This page concerns acylphosphatase, here a bacterial sequence, and a nanobody modelled against it. The nanobody is a single antibody domain that reaches its target mainly through three loops, CDR1, CDR2 and CDR3, carried on a framework. Everything below, structures and outcomes alike, is computed; no assay has tested any of it.

Target sequence: MVLHAIIKGKVQGVGYRYFTQKIASELKLKGWVKNNPDGTVEVWAEGDENTLNIFLDNLRKGPPLSFVEDIKYEFIDKEGGFADFEIRY

Starting nanobody: QVQLVESGGGLVQAGGSLRLSCAASGSGASILTMGWYRQAPGKQRDFLAVIDIDGKAYYADSVKGRFTISRDNAKNTAYLQMNSLKVEDTAVYYCAALEDDPSGVTYWGQGTQVTVSS

Predicted structure:
Amino acid sequence: MVLHAIIKGKVQGVGYRYFTQKIASELKLKGWVKNNPDGTVEVWAEGDENTLNIFLDNLRKGPPLSFVEDIKYEFIDKEGGFADFEIRY
Amino acid sequence: QVQLVESGGGLVQAGGSLRLSCAASGSGASILTMGWYRQAPGKQRDFLAVIDIDGKAYYADSVKGRFTISRDNAKNTAYLQMNSLKVEDTAVYYCAALEDDPSGVTYWGQGTQVTVSS
Repeated sequence: MVLHAIIKGKVQGVGYRYFTQKIASELKLKGWVKNNPDGTVEVWAEGDENTLNIFLDNLRKGPPLSFVEDIKYEFIDKEGGFADFEIRY
Repeated sequence: QVQLVESGGGLVQAGGSLRLSCAASGSGASILTMGWYRQAPGKQRDFLAVIDIDGKAYYADSVKGRFTISRDNAKNTAYLQMNSLKVEDTAVYYCAALEDDPSGVTYWGQGTQVTVSS
């Protein structure tokens, strides 16, 4: 199962990508996170659906001093293609 | 090393107001973002409000309309004006700050107690 999410708010310049990678690693999820030019953060996470829902709840919180206004997301029935969880630039 | 000192906490009657202050010192760089959190005993630390260097503010739904965050960039100080206080607002209130620094480290104050009595 894949979670693909776009996070809007005060989410760049607040350590959001590092927070995302830390949580994904703790949950044993694979995929990536990146900053988009429009100020959003984009996440692709591969794992079981229950774990992905826990991950999504953490994305709604974010790190200290972030503020999540909205998350647009979808679950995709796909097998994983990643070996770890990386920050893309 | 940034140090944050909260002040303005205390005992207040329900329906009353308090203004908290958080002074930052020891920063070699601009303070990008300052914010307020609170923690009641046995509970997780809750987000209340955050303000960026340009004065744009964001609030938790639970405090919108009652609490106002502001900052004085010349003093590196953030304020939290708390109106219409309820017993449920009783907590230790923590200031947080983020420097203009690639490390992304968040600094926390020691906390100030706010107690709202009925």

Residues are numbered sequentially along each chain as shown, not by an antibody scheme. In the starting model, the nanobody sits over two parts of the target. One is the stretch from Lys10 to Val14, met by Thr33 of CDR1, Asp52 and Tyr58 of CDR2, and Leu98 of CDR3. The other runs from Pro64 to Phe67, where the binder's Val50, Ala96, Thr106 and Trp108 pack, Phe47 and Tyr58 cover Phe67, and Tyr37 hydrogen-bonds to the backbone of Leu65.

Each mutant is compared with the working design, meaning the best design so far. Its replacements are kept only if it takes over that role.

## Thr33Ile + Leu98Arg + Thr106Lys

Problem: These replacements fall in CDR1 (33) and CDR3 (98 and 106) of the starting design. Statement: together they would impair predicted recognition of the target. True?

Solution: True; recognition is predicted to be impaired, and the starting design remains the working design. There, Thr33 packs against the target's Lys10 and Leu65, Leu98 against Val14, and Thr106 against Pro64. The mutant's model gives no dependable placement for the new side chains. A likely factor is that Arg98 and Lys106 bring positive charge to nonpolar Val14 and Pro64, which cannot pair with it.

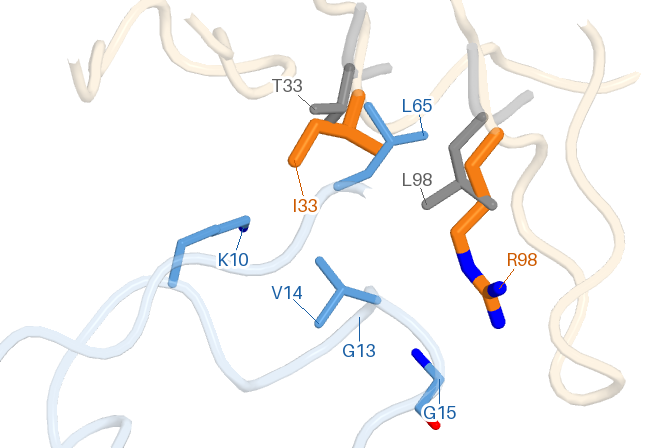
Close-up of Thr33Ile and Leu98Arg, with the old side chains gray, the new ones orange, and the target's Lys10, Gly13, Val14, Gly15 and Leu65 blue. These views use one predicted model apiece and draw its polar contacts as dashes; the discussion ignores those that don't recur across predictions.

## Pro102Leu

Problem: Position 102 lies in CDR3. True or false: the Pro102Leu mutant is predicted to bind the target less tightly than the working design does.

Solution: False; it is predicted to bind more tightly, and Pro102Leu is carried forward. Pro102 has no steady contact with the target, whereas Leu102 packs against the target's Tyr89. Nearby, the binder's Thr33 gains a hydrogen bond to the backbone of Gly13, while Asp101 packs on Gly13 and hydrogen-bonds to the backbone of Val14. Leucine's nonpolar surface probably suits Tyr89, though the neighbors' new contacts may matter as much.

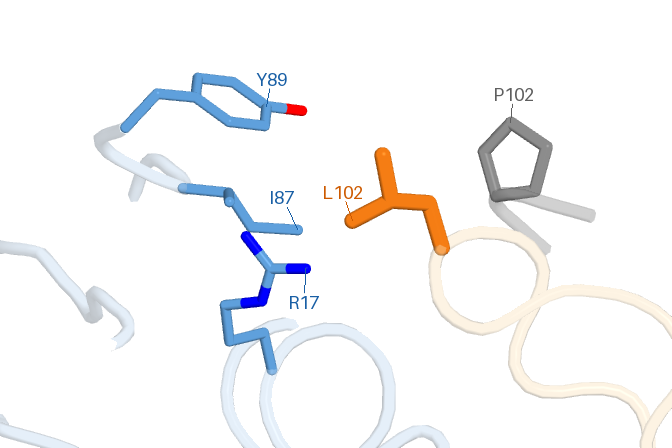
Close-up of Pro102Leu, the old binder laid onto the new pose, with the target's Arg17, Ile87 and Tyr89.

## Leu32Ile + Ala97Leu

Problem: Position 32 is in CDR1 and position 97 in CDR3. Assess whether this mutant is likely, by prediction, to gain or lose affinity for the target.

Solution: It is predicted to lose affinity, so neither replacement is kept. In the working design, Leu32 packs against the target's Gly13 and Ala97 only grazes Leu65. Where the new side chains would settle is unclear from the model. Isoleucine is as nonpolar as leucine, so polarity does not explain the loss; the extra bulk at 97 may contribute, but the pair is not separated here.

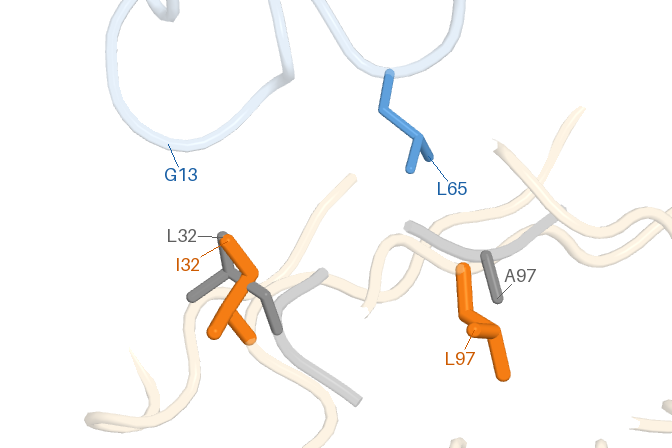
Close-up of Leu32Ile and Ala97Leu with the target's Gly13 and Leu65.

## Tyr58Asp + Ser103Arg

Problem: Here one replacement is in CDR2 (58) and one in CDR3 (103). Gain, loss or no change in predicted binding?

Solution: Loss, by prediction; the working design stands. Its Tyr58 packs against the target's Lys10, and its Ser103 makes only a light contact with Tyr18. The mutant offers no trustworthy position for either new residue. Asp58 has a charge opposite to that of Lys10, yet this brings no predicted benefit, perhaps because the broad aromatic surface of tyrosine is gone.

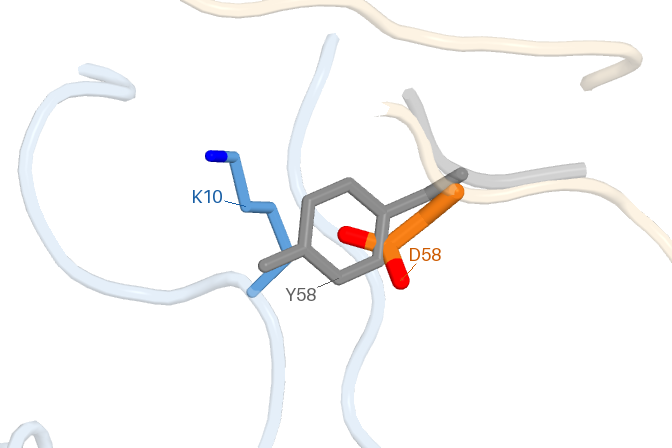
Close-up of Tyr58Asp with the target's Lys10.

## Leu98Val + Ser103Thr

Problem: Both positions lie in CDR3, and both replacements are conservative. Statement: they would impair predicted recognition of the target. True?

Solution: Not true; recognition is predicted to improve greatly, and both replacements join Pro102Leu in the working design. Val98 packs against the target's Val14 just as Leu98 did, and Thr103 touches Tyr18 as lightly as Ser103. Thr33 gains packing on Val14, while Leu32 loses its packing on Gly13 and Leu102 its packing on Tyr89. These modest exchanges do not account for so large a gain.

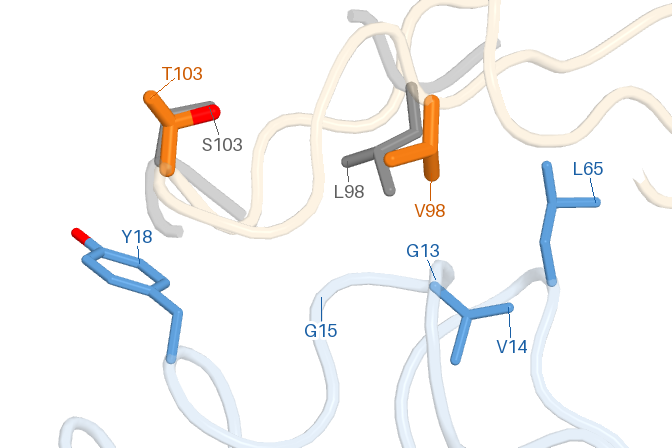
Close-up of Leu98Val and Ser103Thr with the target's Gly13, Val14, Gly15, Tyr18 and Leu65.

## Asp52Glu + Gly104Ser

Problem: Position 52 is in CDR2 and position 104 in CDR3. True or false: this mutant is predicted to bind the target less tightly than the working design does.

Solution: True; it is predicted to bind much less tightly, and it is set aside. Asp52 packs against the target's Lys10, and Gly104 lies lightly against Gly15 and Tyr18. The model leaves the positions of Glu52 and Ser104 uncertain. Glutamate keeps the negative charge of aspartate, so loss of charge cannot be the reason, and the contacts suggest no other.

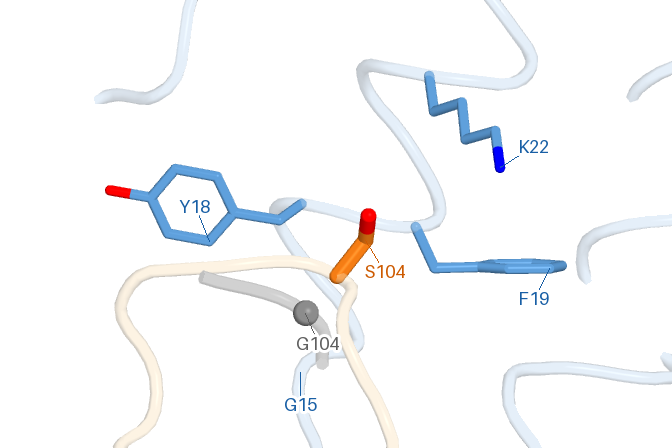
Close-up of Gly104Ser with the target's Gly15, Tyr18, Phe19 and Lys22.

## Asp101Gly + Gly104Asn + Thr106Asp

Problem: All three replacements are in CDR3. Assess whether the mutant is likely, by prediction, to gain or lose affinity for the target.

Solution: It is predicted to lose a great deal of affinity, and the working design is unchanged. There, Asp101 hydrogen-bonds to the backbone of the target's Gly13, Val14 and Gly15, packs on Gly13, and forms a salt bridge with Arg17. Gly101 keeps no steady contact, probably because it has no side chain to make one. Asn104 still skims Gly15 but not Tyr18, and Asp106 trades packing on Pro64 for a slight touch on Leu65. Leu32 gains packing on Gly13; Thr33 loses Leu65. The three replacements cannot be ranked against each other.

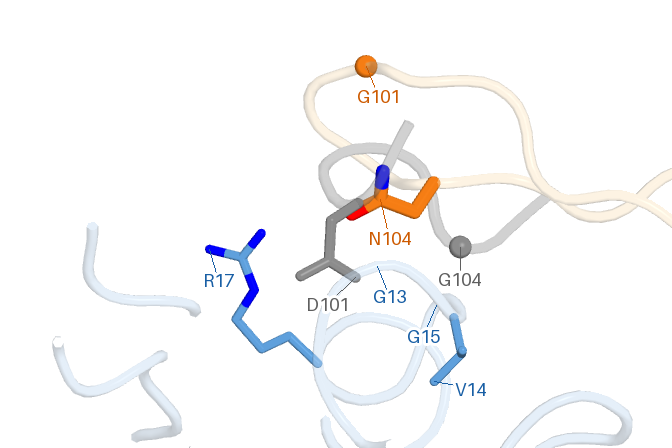
Close-up of Asp101Gly and Gly104Asn, the old binder laid onto the new pose, with the target's Gly13, Val14, Gly15 and Arg17.

## Leu32Thr + Gly104Tyr

Problem: This mutant pairs a CDR1 replacement with one in CDR3. Gain, loss or no change in predicted binding?

Solution: No change to speak of, by prediction; the working design is retained without these replacements. Thr32 touches the target's Gly13 as faintly as Leu32 did, while Tyr104 packs properly against Tyr18. Thr103 gains packing on Gly13 and a backbone-to-backbone hydrogen bond with Gly15. Against that, Thr33 and Asp101 each lose a hydrogen bond to the backbone of Gly13, and Val98 loses its packing on Val14. The gains and losses probably offset each other.

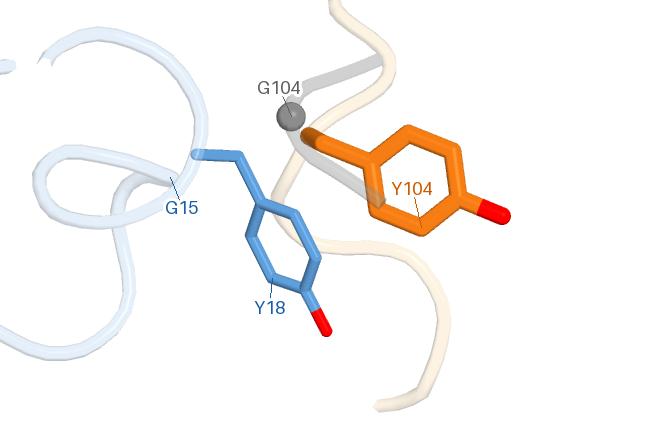
Close-up of Gly104Tyr with the target's Gly15 and Tyr18.

## Ala96Ile + Thr103Ile + Gly104Val

Problem: Three CDR3 positions receive larger nonpolar side chains. Statement: these replacements would impair predicted recognition of the target. True?

Solution: True; recognition is predicted to be strongly impaired, and none is kept. Yet Ile96 packs on the target's Leu65 as Ala96 did, Val104 packs on Gly15 and Tyr18 where Gly104 only grazed them, and Leu102 regains Tyr89. The visible losses are small: Thr103's light touch on Tyr18, and Thr33's packing on Val14. The contacts do not explain the drop; added bulk within the loop may be one cause.

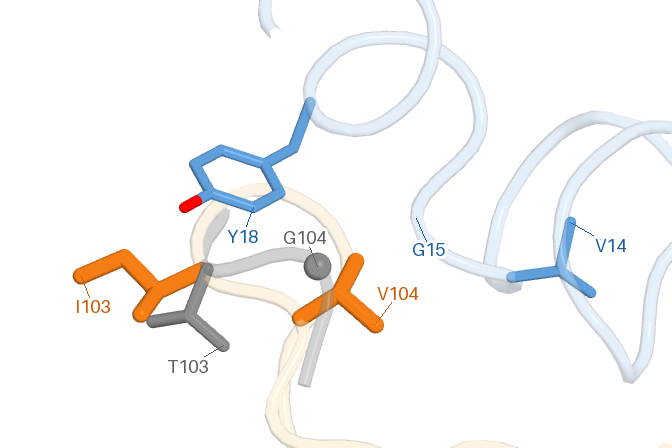
Close-up of Gly104Val and Thr103Ile with the target's Val14, Gly15 and Tyr18.

## Thr33Leu + Tyr58Glu + Asp101Thr

Problem: One position in each CDR changes. True or false: this mutant is predicted to bind the target less tightly than the working design does.

Solution: True; it is predicted to bind far less tightly, so the working design holds its place. Thr33 hydrogen-bonds to the backbone of the target's Gly13 and packs on Val14 and Leu65; Tyr58 covers Lys10 and Phe67; Asp101 holds the backbone of Gly13 to Gly15 and pairs with Arg17. None of the replacements has a reliable modelled position. Threonine is uncharged, so it cannot restore the salt bridge, but the share of each replacement is unknown.

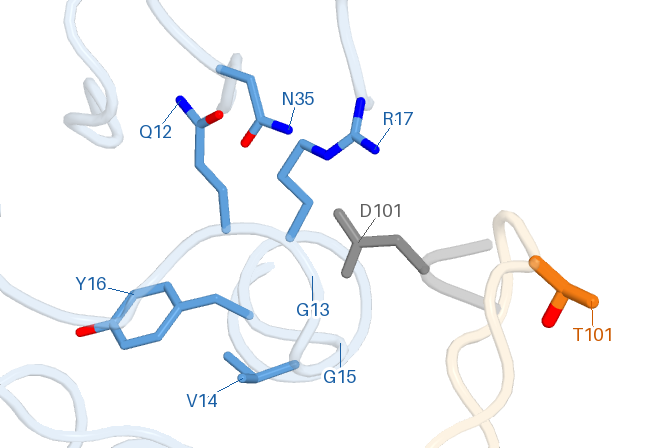
Close-up of Asp101Thr, the mutant laid onto the earlier design's pose, with the target's Gln12, Gly13, Val14, Gly15, Tyr16, Arg17 and Asn35.

## Leu32Lys + Tyr59Glu

Problem: Position 32 is in CDR1; position 59 is at the CDR2 side, next to Tyr58. Assess whether the mutant is likely, by prediction, to gain or lose affinity for the target.

Solution: It is predicted to lose much affinity, and the working design stays as it is. Lys32 actually packs on the target's Gly13, which Leu32 barely met. Tyr59 had a marginal contact with Phe67, and Glu59 has none that lasts. Swapping an aromatic side chain for a charged one near Phe67 is probably unfavorable, though such a small lost contact hardly explains a large fall.

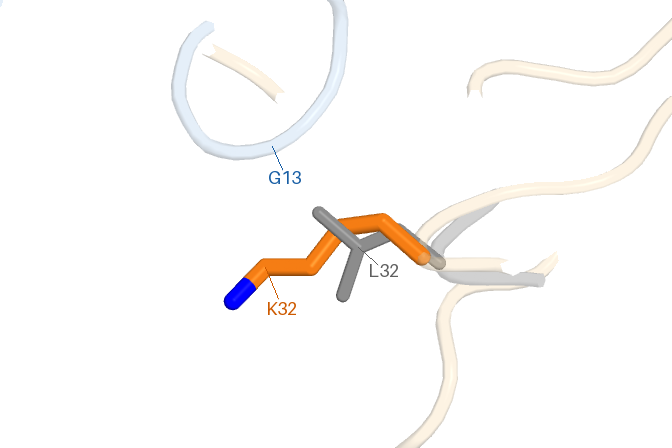
Close-up of Leu32Lys with the target's Gly13.

## Asp101Gly + Gly104Glu

Problem: In CDR3, a negative charge leaves position 101 and another arrives at 104. Gain, loss or no change in predicted binding?

Solution: Loss, and a large one by prediction; neither replacement is adopted. Gly101 has no steady contact in place of Asp101's network. Glu104 does form a salt bridge with the target's Arg17 and a hydrogen bond to the backbone of Gly15. Leu32 also packs on Gly13, and the backbone of Leu102 hydrogen-bonds to Tyr89. Moving the charge apparently does not compensate, perhaps because Asp101's hydrogen bonds to the backbone of Gly13 and Val14 are not replaced.

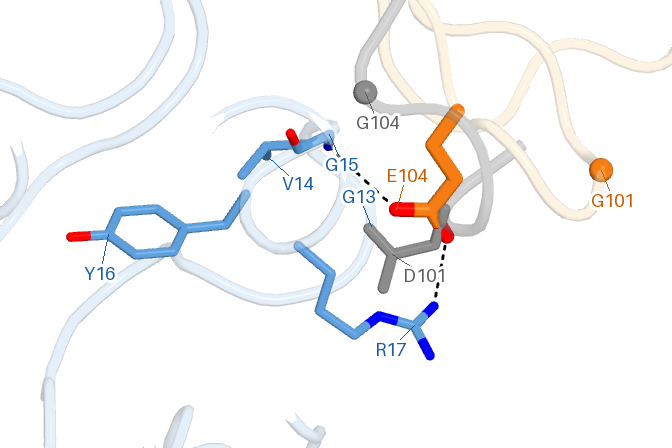
Close-up of Asp101Gly and Gly104Glu, the old binder laid onto the new pose, with the target's Gly13, Val14, Gly15, Tyr16 and Arg17.

## Asp52Ser + Glu99Leu + Thr106Ala

Problem: One CDR2 position and two CDR3 positions change. Statement: these replacements would impair predicted recognition of the target. True?

Solution: Not true; recognition is predicted to improve, and all three replacements enter the working design. Ser52 hydrogen-bonds to the target's Lys10, where Asp52 only packed. Position 99 has no steady contact before or after, and Ala106 packs on Pro64 as Thr106 did. Leu32 now packs on Gly13 and Val50 on Lys10, while Tyr37 shifts its hydrogen bond from the backbone of Pro64 to that of Leu65 and loses packing on Pro64. Serine's small polar side chain may suit Lys10, but the three effects are not separated.

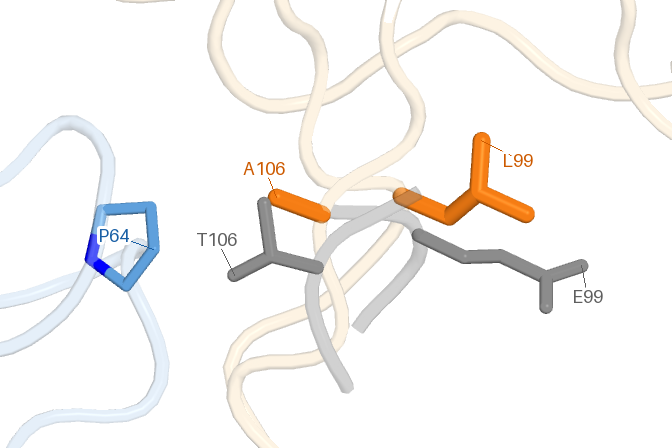
Close-up of Thr106Ala and Glu99Leu with the target's Pro64.

## Leu32Arg + Leu102Arg

Problem: Arginine replaces leucine once in CDR1 and once in CDR3. True or false: this mutant is predicted to bind the target less tightly than the working design does.

Solution: True; it is predicted to bind less tightly, and the leucines remain. Arg32 still packs on the target's Gly13, as Leu32 does, but Arg102 loses the slight contact Leu102 had with Tyr18. Two added positive charges may be unwelcome on a target face that already carries Lys10 and Arg17.

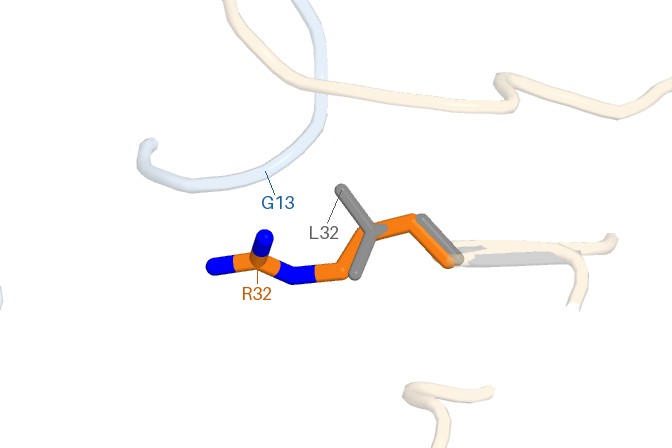
Close-up of Leu32Arg with the target's Gly13.

## Ser52Ile + Ala106Gly

Problem: Two positions changed earlier, one in CDR2 and one in CDR3, change again. Assess whether the mutant is likely, by prediction, to gain or lose affinity for the target.

Solution: It is predicted to lose affinity heavily; Ser52 and Ala106 stay. Ser52 hydrogen-bonds to the target's Lys10, and Ala106 packs on Pro64. The model cannot place the new residues with confidence. Isoleucine's side chain cannot form a hydrogen bond, which probably hurts beside Lys10, though the change at 106 may also contribute.

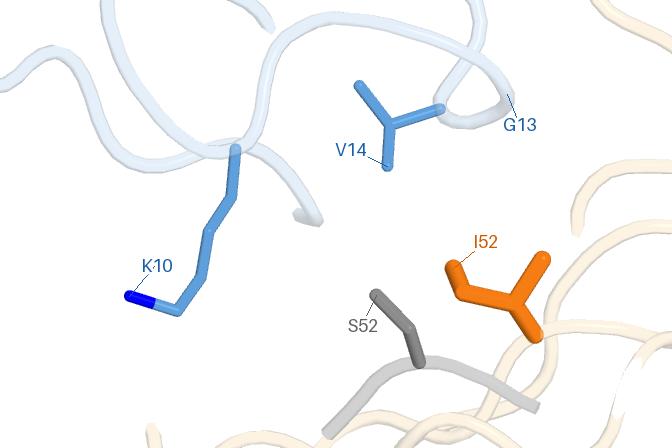
Close-up of Ser52Ile with the target's Lys10, Gly13 and Val14.

## Asp101Gly

Problem: This CDR3 replacement now stands alone. Gain, loss or no change in predicted binding?

Solution: Loss, again large by prediction, and Asp101 is retained. Asp101 hydrogen-bonds to the backbone of the target's Gly13, Val14 and Gly15 and to Asn35, packs on Gly13, and forms a salt bridge with Arg17. Gly101 keeps only a backbone-to-backbone hydrogen bond with Gly15, and Thr33 loses its packing on Lys10. With nothing else replaced, the drop can be assigned to this position; the missing charged side chain is the likely reason.

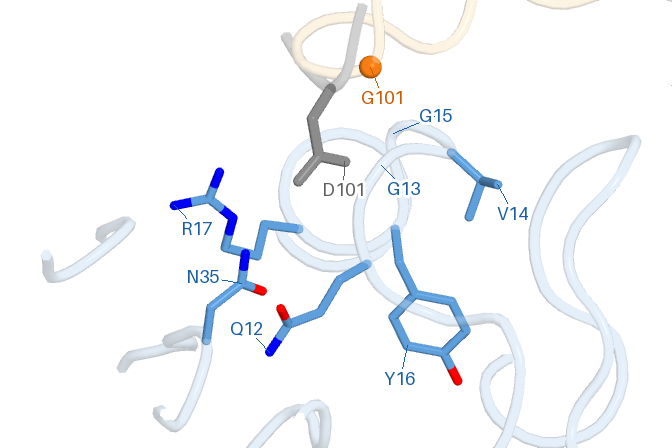
Close-up of Asp101Gly with the target's Gln12, Gly13, Val14, Gly15, Tyr16, Arg17 and Asn35.

## Val50Leu + Tyr58Met

Problem: Both replacements are in CDR2 and leave nonpolar side chains. Statement: they would impair predicted recognition of the target. True?

Solution: True; recognition is predicted to be greatly impaired, and the working design is unchanged. Leu50 packs on the target's Lys10 and Leu65 exactly as Val50 does. Met58 keeps Lys10, Phe67 and Glu69 but loses Gly9, and Thr33 loses Lys10. Methionine is nonpolar but not aromatic, which may matter at 58, although the listed losses look small for such a fall.

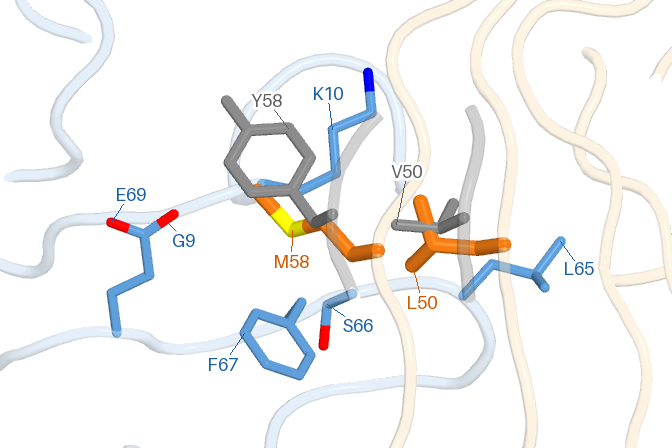
Close-up of Tyr58Met and Val50Leu with the target's Gly9, Lys10, Leu65, Ser66, Phe67 and Glu69.

## The design that emerges

The overall best is the working design carrying Pro102Leu, Leu98Val, Ser103Thr, Asp52Ser, Glu99Leu and Thr106Ala. It is predicted to bind far better than the starting design, with moderate confidence in its modelled interface.

Final nanobody: QVQLVESGGGLVQAGGSLRLSCAASGSGASILTMGWYRQAPGKQRDFLAVISIDGKAYYADSVKGRFTISRDNAKNTAYLQMNSLKVEDTAVYYCAAVLDDLTGVAYWGQGTQVTVSS

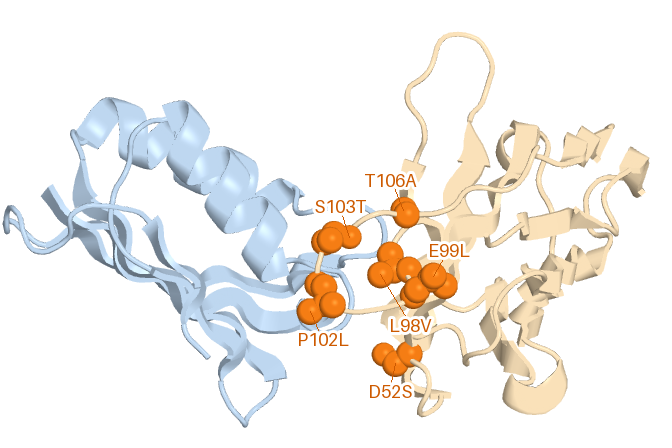
The whole final complex, target pale blue and binder pale orange, with the side chains that differ from the start as orange spheres.

## What this target wants from a binder

The predictions favor, above all, an aspartate at binder position 101, where it meets the target's Arg17, Asn35 and the backbone from Gly13 to Gly15. This is the one lesson tested by a lone replacement, and a glutamate at 104 does not make up for its loss.

The other lessons rest on combined replacements and are less certain. Position 58 appears to want an aromatic tyrosine over Lys10 and Phe67; aspartate, glutamate and methionine all appear in weaker mutants. Position 52 seems best with a small polar serine beside Lys10. Thr33 combines a hydrogen bond to the backbone of Gly13 with packing, and isoleucine and leucine there both accompany losses. Small nonpolar side chains suit position 98 against Val14 and position 106 against Pro64. Val50 and Ala96 pack on Leu65, and their larger replacements bring no predicted benefit. Tyr37 and Phe47 also contribute contacts, but they are never varied.

What the predictions advise against is removing Asp101, adding positive charge at 32, 98 or 102, and placing charge at 106. More contacts alone are no guarantee: several mutants gain some and are still predicted to bind worse.